User: The target is a peroxiredoxin from Candidatus Thermoplasmatota: MPEDPIPEDIRKEYEKTMQRAITKKIGTMTIIVMEDTYDKALMAFNLGVAGVEMGMNVSLFFTSRGVNILKKSYKPRRAHWGEAPIAWKESSIKHRGGIVLAELMYQARDMGAHFYACYTSMLSMGVKESMLLDNIKVIRMAEFLGLMLESEIQLVIS

The starting binder is an antibody Fv: VH: QVQLVQSGAEVKKPGASVKVSCKASGYTSDWDAIHWVRQAPGQGLEWMGWIYPAWDAANYAQKVQGRVTMTADTSTSTAYMDLRSLRSDDTAVYYCARPQRPYHTSVWGQGTTVTVSS VL: DIVMTQTPLSLSVTPGQPASISCKSSQSLLLLSGRNLLYWYLQKPGQPPQLLIYEASNRASGVPDRFSGSGSGTDFTLKISRVEAEDVGIYYCMQLRLVRLTFGQGTKVEIK

Modelled complex:
């Protein structure tokens, strides 16, 4: 292999981190996802993938508009209509964005991330359990807060 | 028991199109990606693309970009691969596959032979 | 895309003898969790590929223990301790580090 451009001390720290992750129980990451726009879904799934790649137990809770990400009918879209000057790119962004999101979601699920939908948000939005992707548990915020109490990393994407 | 069952063999002339179906039978998660992989006679496996049926999101291999459309009908648990402007070098066995699922299983269709000849 | 390179491309083996197939990837398939997203498939004549080894070293359900996988990062090996007539076919390594699948060229295993 050619020379590694990464400084030696940083390379050694990466190697120590990998060894610790391999040899000990890894903690829990909990993520609340409140929005369904492309940038928010992308962030949620990127964090989910990073967490499971580190060996963490990752749980994502989709609440408010975030529930829409878990629907069989979900199509990624831009949230901000003030971005109208790029509307001609919208179909291209939807196509590429959907591919990127699907890839990240599959990676996270395949590696063991847990996906939860908020019961109260589903009721208020008229979302039935049959509209959701397979293997989605429907829970209440209080139940997810219980998971957050035991987690090392707690994130909110809003 | 989950199976992927594909449509039958096709013989086509150059310039025509072919649409291969891939139906999931038994219980399955319709929201996992469906990949399409082809194999020309005596050749290795060539990835053609994939579709995430729930979001109708598809990505195609560069070699077939512009000639292929992958779609899915979630109400019938069926994925489709439509290849247009057929050439003789499109002669191959076409597979649909879910290469990994929960519990580390792999599901491949039985293959669909497409022959393109004058 | 991640390029997968298999060696050798062909093996002719006397029944009962061992076989070894190498697979190298152009990028690391190793996750920080310690998992390697490398998969081995056997395609028997006239059949679709079937999974033998998942995540570099784990045998799929129903796969005989004469099959074993090893390696990490970019270098992986499939071993067959004693080749039997039913093992004839083409062996492929495949990566799932990226959803865009890539396969090795295949290794054809034949019986002498």
């Amino acid at each position: 292999m050619p020379e590694d451009p990464i400084p030696e001390d940083i390379r050694k720290e990466y190697e120590k981190t990998m060894q610790r992750a391999i040899t000990k129980k890894i903690g829990t990451m909990t993520i609340i996802v409140m929005e369904d726009t492309y940038d928010k879904a992308l962030m949620a799934f990127n964090l989910g993938v990073a967490g499971v790649e580190m060996g963490m137990n990752v749980s994502l809770f989709f609440t408010s508009r975030g529930v829409n990400i878990l629907k069989k009918s979900y199509k990624p879209r831009r949230a901000h209509w003030g971005e109208a000057p790029i509307a001609w790119k919208e179909s291209s962004i939807k196509h590429r964005g959907g591919i990127v999101l699907a890839e990240l979601m599959y990676q996270a699920r395949d590696m063991g991330a847990h996906f939860y939908a908020c019961y109260t948000s589903m009721l208020s939005m008229g979302v039935k359990e049959s509209m959701l992707l397979d293997n989605i548990k429907v829970i209440r915020m209080a139940e997810f807060l219980g998971l957050m109490l035991e987690s090392e990393i707690q994130l909110v994407i809003s | 028991q989950v199976q992927l069952v594909q449509s039958g063999a096709e013989v086509k002339k150059p310039g025509a199109s072919v649409k291969v179906s891939c139906k999931a039978s038994g219980y399955t998660s319709d929201w996992d990606a469906i990949h399409w992989v082809r194999q020309a006679p005596g050749q290795g496996l060539e990835w053609m693309g994939w579709i995430y049926p729930a979001w109708d999101a598809a990505n195609y291999a560069q070699k077939v970009q512009g000639r292929v459309t992958m779609t899915a009908d979630t109400s019938t648990s069926t994925a489709y691969m439509d290849l247009r402007s057929l050439r003789s070098d499109d002669t191959a066995v076409y597979y649909c596959a879910r290469p990994q699922r929960p519990y580390h299983t792999s599901v491949w269709g039985q293959g669909t032979t497409v022959t393109v000849s004058s | 895309d991640i390029v997968m390179t298999q060696t050798p491309l062909s093996l002719s083996v006397t029944p009962g003898q061992p076989a070894s197939i190498s697979c190298k990837s152009s990028q690391s398939l190793l996750l920080l969790s310690g998992r390697n997203l490398l998969y081995w498939y056997l395609q028997k004549p006239g059949q679709p590929p079937q999974l033998l080894i998942y995540e570099a070293s784990n045998r799929a359900s129903g796969v005989p223990d004469r099959f074993s996988g090893s390696g990490s990062g970019t270098d992986f090996t499939l071993k067959i301790s004693r080749v039997e007539a039913e093992d004839v076919g083409i062996y492929y390594c495949m990566q799932l580090r990226l959803v865009r699948l890539t396969f090795g060229q295949g290794t054809k295993v034949e019986i002498k």

How does it sit?

Expert: All structures and binding effects here are computed, not measured. H: and L: mark the binder's heavy and light chains, each numbered sequentially; unprefixed residues are the target's.

H:Trp50, H:Tyr52 and H:Trp55 gather around the helix bearing Ala102, while H:Trp31 rests on loop residues Leu133 and Asp134. The light chain reaches Glu53, Met54, Glu103 and Met111.

User: How does H:Gln100 to Arg alter the interaction?

Expert: This CDR-H3 glutamine only grazes Asp110. The predicted interaction is enhanced, making this variant the incumbent. Arginine lies against Asp110 and forms a salt bridge, so charge pairing probably explains the gain.

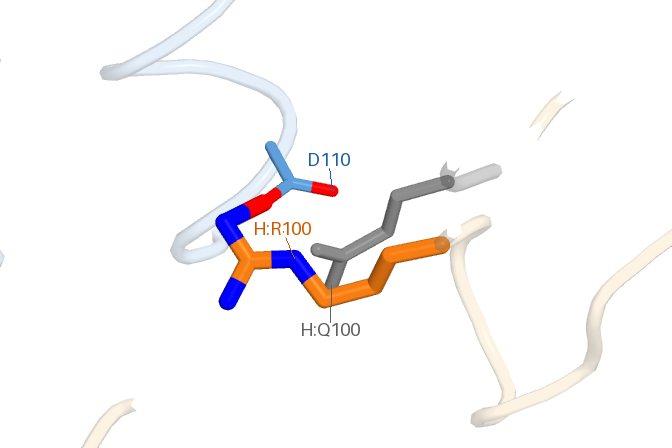
H:Gln100 to Arg beside Asp110, with the old side chain gray, the new orange and target residues blue. Throughout, dashed lines are the polar contacts of just the one model drawn; a bond that most other predictions lack is treated as absent in the text.

User: How would a variant combining H:Asp56 to Asn, L:Gly34 to Tyr, L:Arg35 to Lys and L:Arg97 to Tyr fare?

Expert: The first two positions lack stable contacts; L:Arg35 hydrogen-bonds to the Met111 backbone, and L:Arg97 salt-bridges Glu53. It would likely fare far worse than the incumbent. No reliable pose emerges, and this variant cannot separate the four effects.

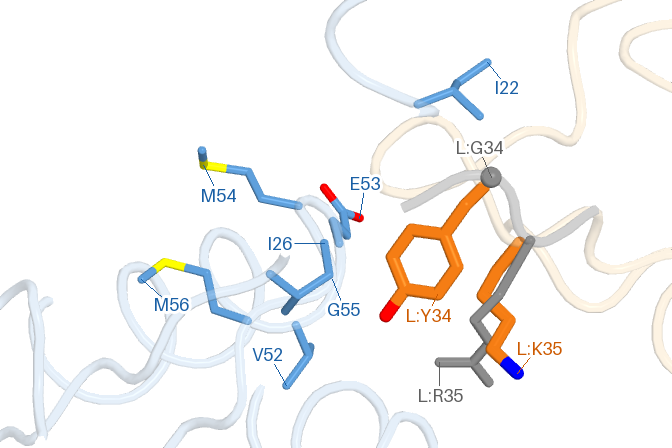
L:Gly34 to Tyr and L:Arg35 to Lys, overlaid on the earlier pose near Ile22, Glu53 and Met54.

User: Characterise the outcome of L:Val99 to Leu.

Expert: This CDR-L3 valine touches Gln107. Predicted binding is essentially unchanged, so the incumbent stays. The longer leucine also reaches Tyr106, without evident benefit.

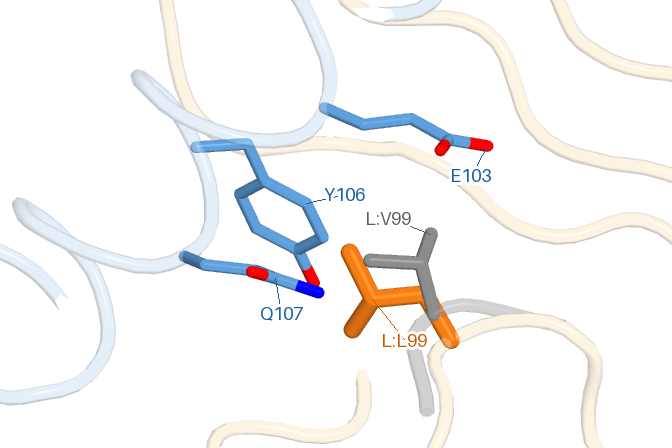
L:Val99 to Leu near Glu103, Tyr106 and Gln107.

User: Will L:Leu31 to Val let the binder engage more strongly?

Expert: This CDR-L1 leucine rests against Glu53 and Met111. With valine, the binder is expected to engage far less strongly. Its placement is uncertain, but the shorter side chain may fail to span those residues.

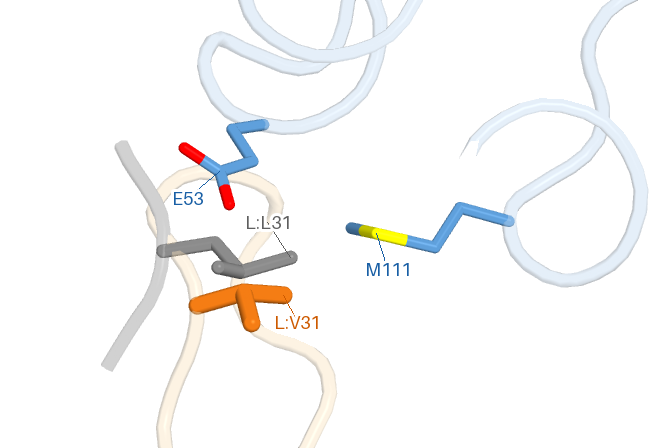
L:Leu31 to Val near Glu53 and Met111.

User: In which direction does L:Gly34 to Thr push binding?

Expert: This CDR-L1 glycine has no lasting target contact. Predicted binding moves sharply downward, with no dependable pose. Lost contacts cannot explain that; perhaps the loop needs glycine's backbone freedom or small size.

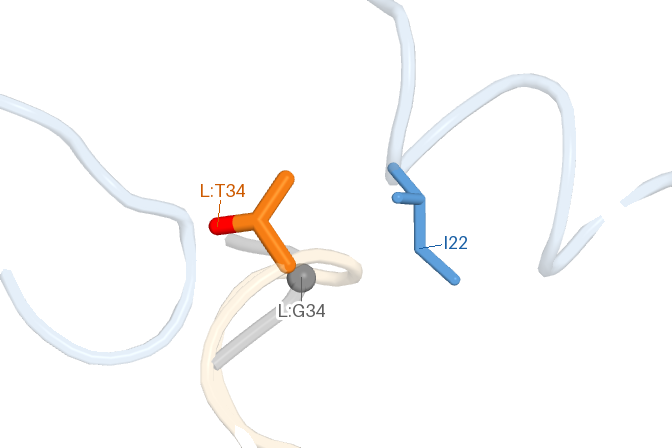
L:Gly34 to Thr, overlaid on the earlier pose near Ile22.

User: What does H:Arg100 to Phe do to the interaction?

Expert: The arginine holds Asp110 through packing and a salt bridge. The modelled interaction is diminished. The geometry is unresolved, but phenylalanine offers bulk without charge, suggesting that charge matters here.

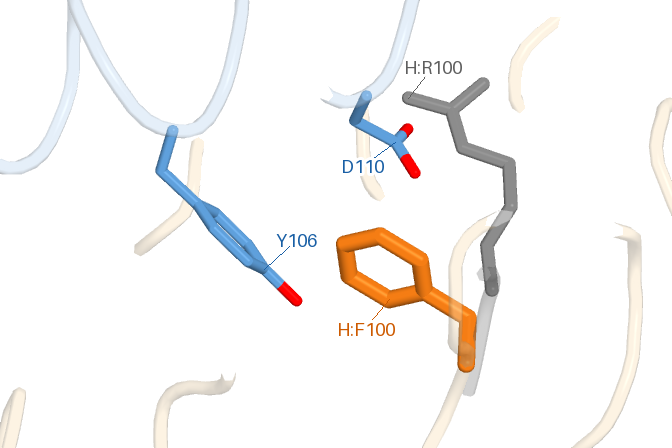
H:Arg100 to Phe near Tyr106 and Asp110.

User: Were the binder to carry L:Gly34 to Tyr alone, how would it fare?

Expert: Again, the glycine has no regular target partner. The variant likely fares far worse, and cannot be placed reliably. This mutation could alone account for the earlier combined loss. With threonine also disfavored, crowding or loop strain seems plausible.

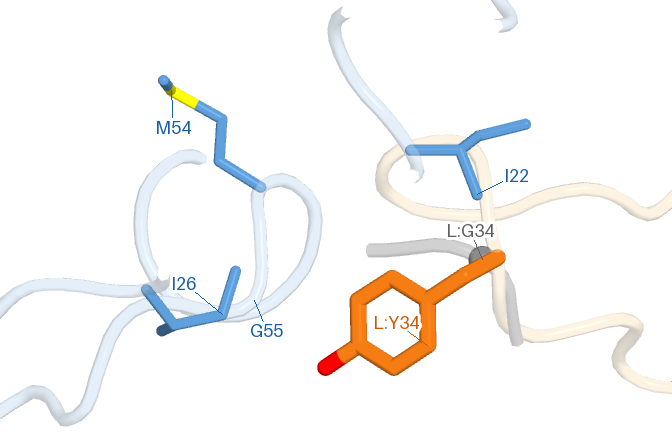
L:Gly34 to Tyr, overlaid on the earlier pose near Ile22, Ile26, Met54 and Gly55.

User: Characterise H:Asp30 to Arg, H:Trp31 to Glu, H:Ala57 to Tyr and L:Leu32 to Asn together.

Expert: H:Asp30 salt-bridges Lys72 despite lying against like-charged Asp134. H:Trp31 contacts Met105, Arg109, Phe115, Leu133, Asp134 and Ile136, while H:Ala57 brushes Ala102. L:Leu32 touches Met18 and Met54 and shares a backbone hydrogen bond with Glu53.

Predicted binding is severely impaired, leaving no trustworthy pose. Reversing a paired charge and making hydrophobic contacts polar could both hurt, but no single mutation can be blamed.

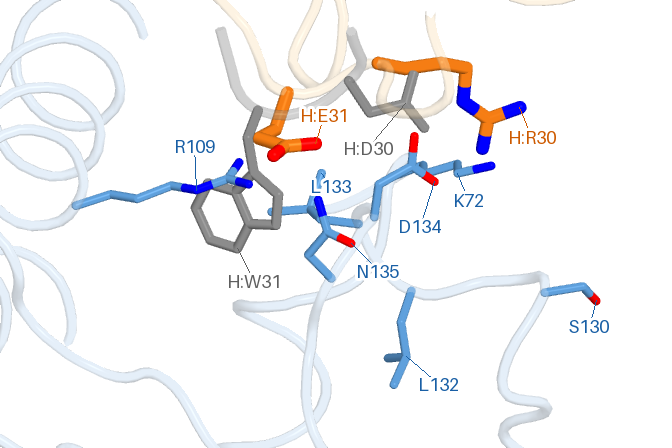
H:Trp31 to Glu and H:Asp30 to Arg, overlaid on the earlier pose near Lys72, Arg109 and Asp134.

User: Will L:Arg35 to Gln strengthen engagement?

Expert: The arginine donates a hydrogen bond to the Met111 backbone. Engagement is predicted to be far weaker. No clear arrangement emerges, though the shorter, neutral glutamine may miss that bond.

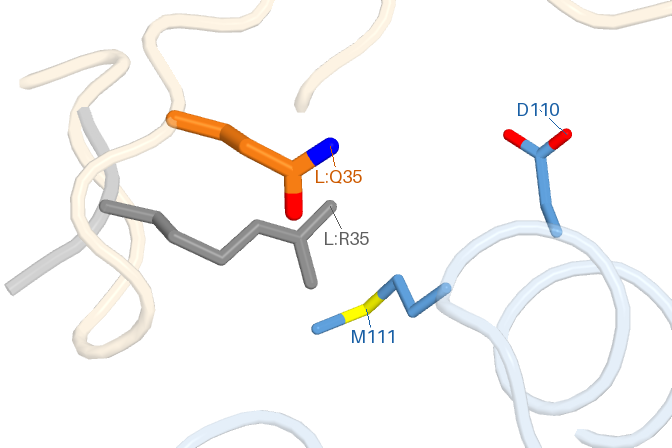
L:Arg35 to Gln near Asp110 and Met111.

User: Which way does L:Ser33 to Gly push binding?

Expert: The serine hydrogen-bonds to Glu53, backbone to backbone. Computed binding moves upward, and this becomes the incumbent. Glycine keeps the bond; elsewhere, H:Ala57 gains Ile99 while H:Trp31 loses Phe115 and Ile136. These shifts do not clearly explain the gain.

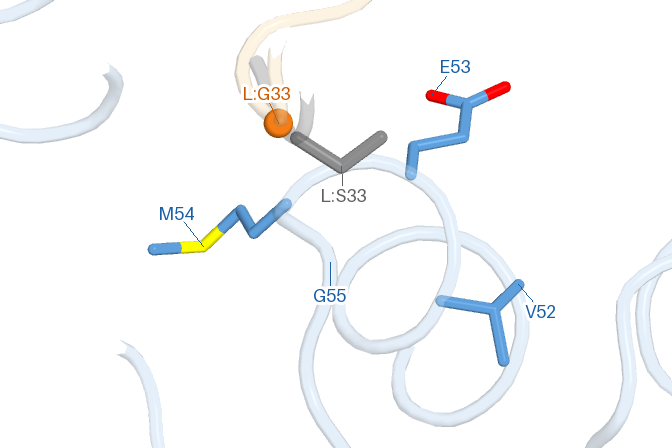
L:Ser33 to Gly near Val52, Glu53, Met54 and Gly55.

User: State how H:Pro102 to Arg alters the interaction.

Expert: This CDR-H3 proline leans on Asp110. The predicted interaction is enhanced, and the mutation is kept. Arginine retains that contact and adds a backbone-to-backbone hydrogen bond with Asp110, while H:Tyr52 gains Tyr106. Proline lacks an amide hydrogen, so the benefit may owe more to backbone than charge.

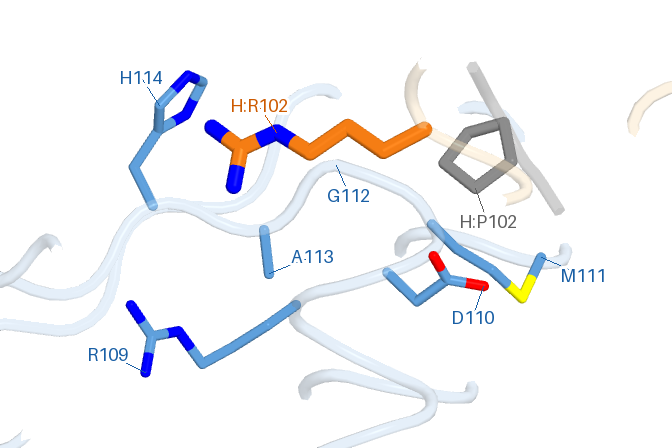
H:Pro102 to Arg near Arg109, Asp110, Met111 and Gly112.

User: How would H:Trp55 to Ile fare against the incumbent?

Expert: This CDR-H2 tryptophan nestles among Phe45, Tyr74, Leu101, Ala102, Met105 and Leu133, and hydrogen-bonds to the Lys71 backbone. Isoleucine likely fares far worse. Its position is uncertain, but its side chain cannot make that bond and probably underfills the hydrophobic pocket.

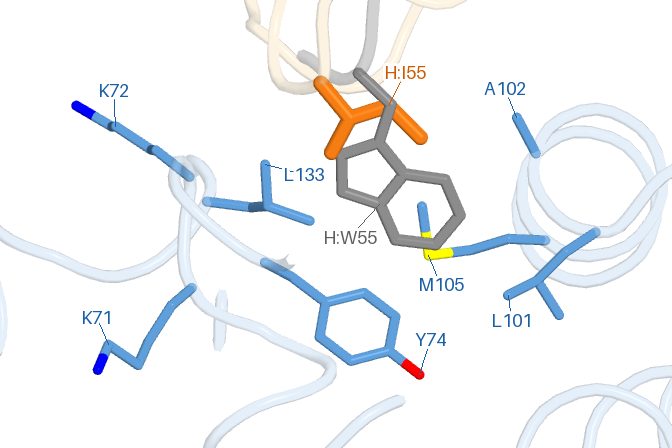
H:Trp55 to Ile among Lys71, Tyr74, Leu101 and Met105.

User: What is the outcome of H:Tyr52 to Arg?

Expert: The tyrosine covers Ala102, Met105 and Tyr106. Modelled binding is greatly impaired, with no convincing pose. This largely nonpolar helix face presumably suits a ring better than a flexible, charged chain.

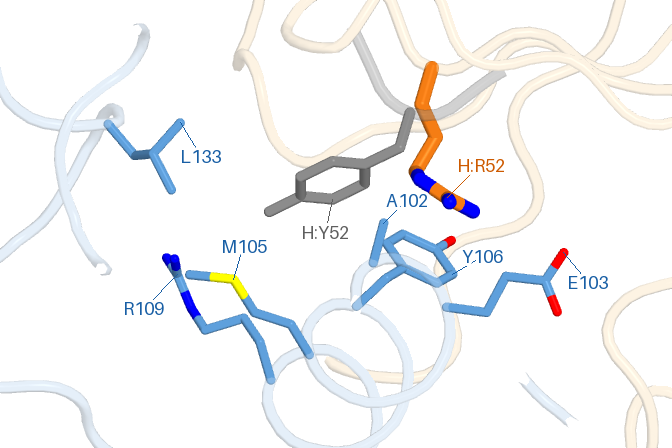
H:Tyr52 to Arg near Ala102, Met105, Tyr106 and Arg109.

User: Will H:Ala33 to Val, L:Gly33 to Ser, L:Leu98 to Asn and L:Val99 to Leu together strengthen engagement?

Expert: H:Ala33 touches Tyr106, L:Gly33 makes the Glu53 backbone bond, L:Leu98 has no consistent partner, and L:Val99 now meets Glu103 and Gln107. The variant is expected to engage more strongly and becomes the incumbent.

H:Val33 stays on Tyr106, the restored L:Ser33 keeps the bond and adds Met54, L:Asn98 remains unengaged, and L:Leu99 meets Glu103 and Tyr106. Elsewhere, H:Tyr27 gains a hydrogen bond to Asn135, H:Asp30 picks up a Lys72 salt bridge and a hydrogen bond to Asp134, and H:Tyr52 loses Met105. Fuller packing around Tyr106 may help, but no mutation earns individual credit.

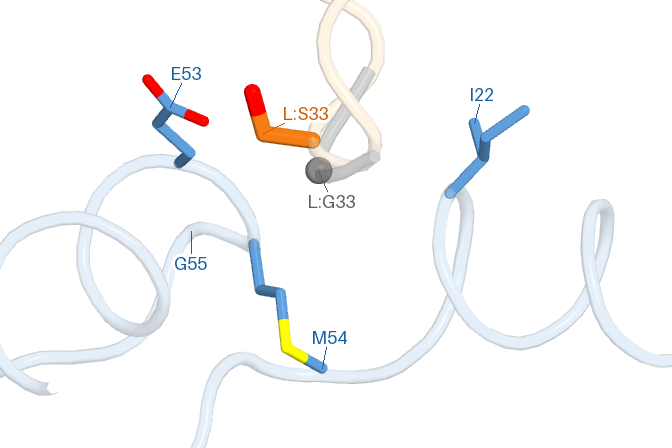
L:Gly33 to Ser near Ile22, Glu53 and Met54.

User: In which direction does L:Leu32 to Pro push binding?

Expert: The leucine lies against Met18 and Met54. Predicted binding stays roughly put, so the incumbent stands. Proline touches Glu53 and Met54, perhaps an even trade, although H:Asp30 loses its Lys72 salt bridge.

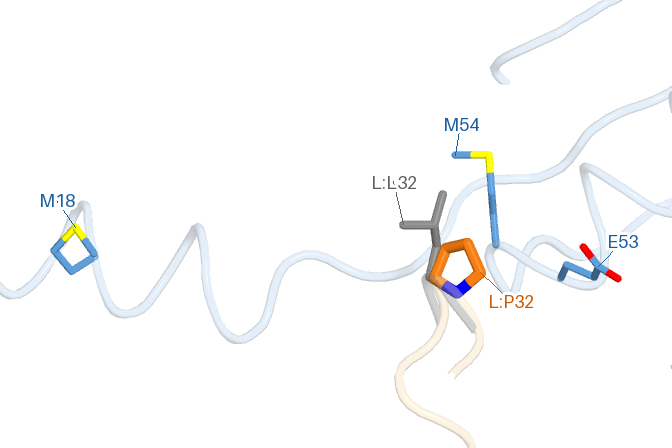
L:Leu32 to Pro near Met18, Glu53 and Met54.

User: Which design is best overall?

Expert: The incumbent, predicted to bind far better than the start, through a confidently modelled interface: VH: QVQLVQSGAEVKKPGASVKVSCKASGYTSDWDVIHWVRQAPGQGLEWMGWIYPAWDAANYAQKVQGRVTMTADTSTSTAYMDLRSLRSDDTAVYYCARPRRRYHTSVWGQGTTVTVSS VL: DIVMTQTPLSLSVTPGQPASISCKSSQSLLLLSGRNLLYWYLQKPGQPPQLLIYEASNRASGVPDRFSGSGSGTDFTLKISRVEAEDVGIYYCMQLRNLRLTFGQGTKVEIK

It carries H:Ala33 to Val, H:Gln100 to Arg, H:Pro102 to Arg, L:Leu98 to Asn and L:Val99 to Leu.

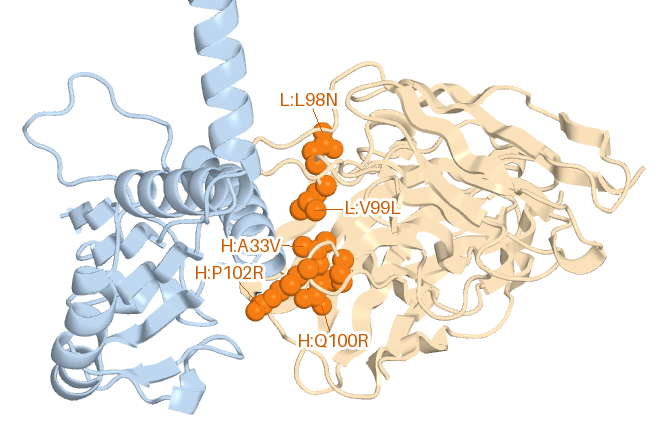
The final complex, target pale blue and binder pale orange, with side chains differing from the start as orange spheres.

User: What does this target want from a binder?

Expert: The predictions favor aromatics at H:Tyr52 and H:Trp55 against the hydrophobic surface around Ala102, and a double hold on Asp110: positive charge at H:100 and a hydrogen-bonding backbone at H:102. They also favor keeping L:Leu31, L:Gly34 and L:Arg35, whereas L:32 tolerates proline and L:99 takes valine or leucine. H:Asp30, H:Trp31 and L:Arg97 look worth preserving, though they change only in combinations. The predictions discourage shrinking H:Trp55 or L:Leu31, putting arginine at H:52, and adding bulk at L:34, even though that glycine has no stable target contact.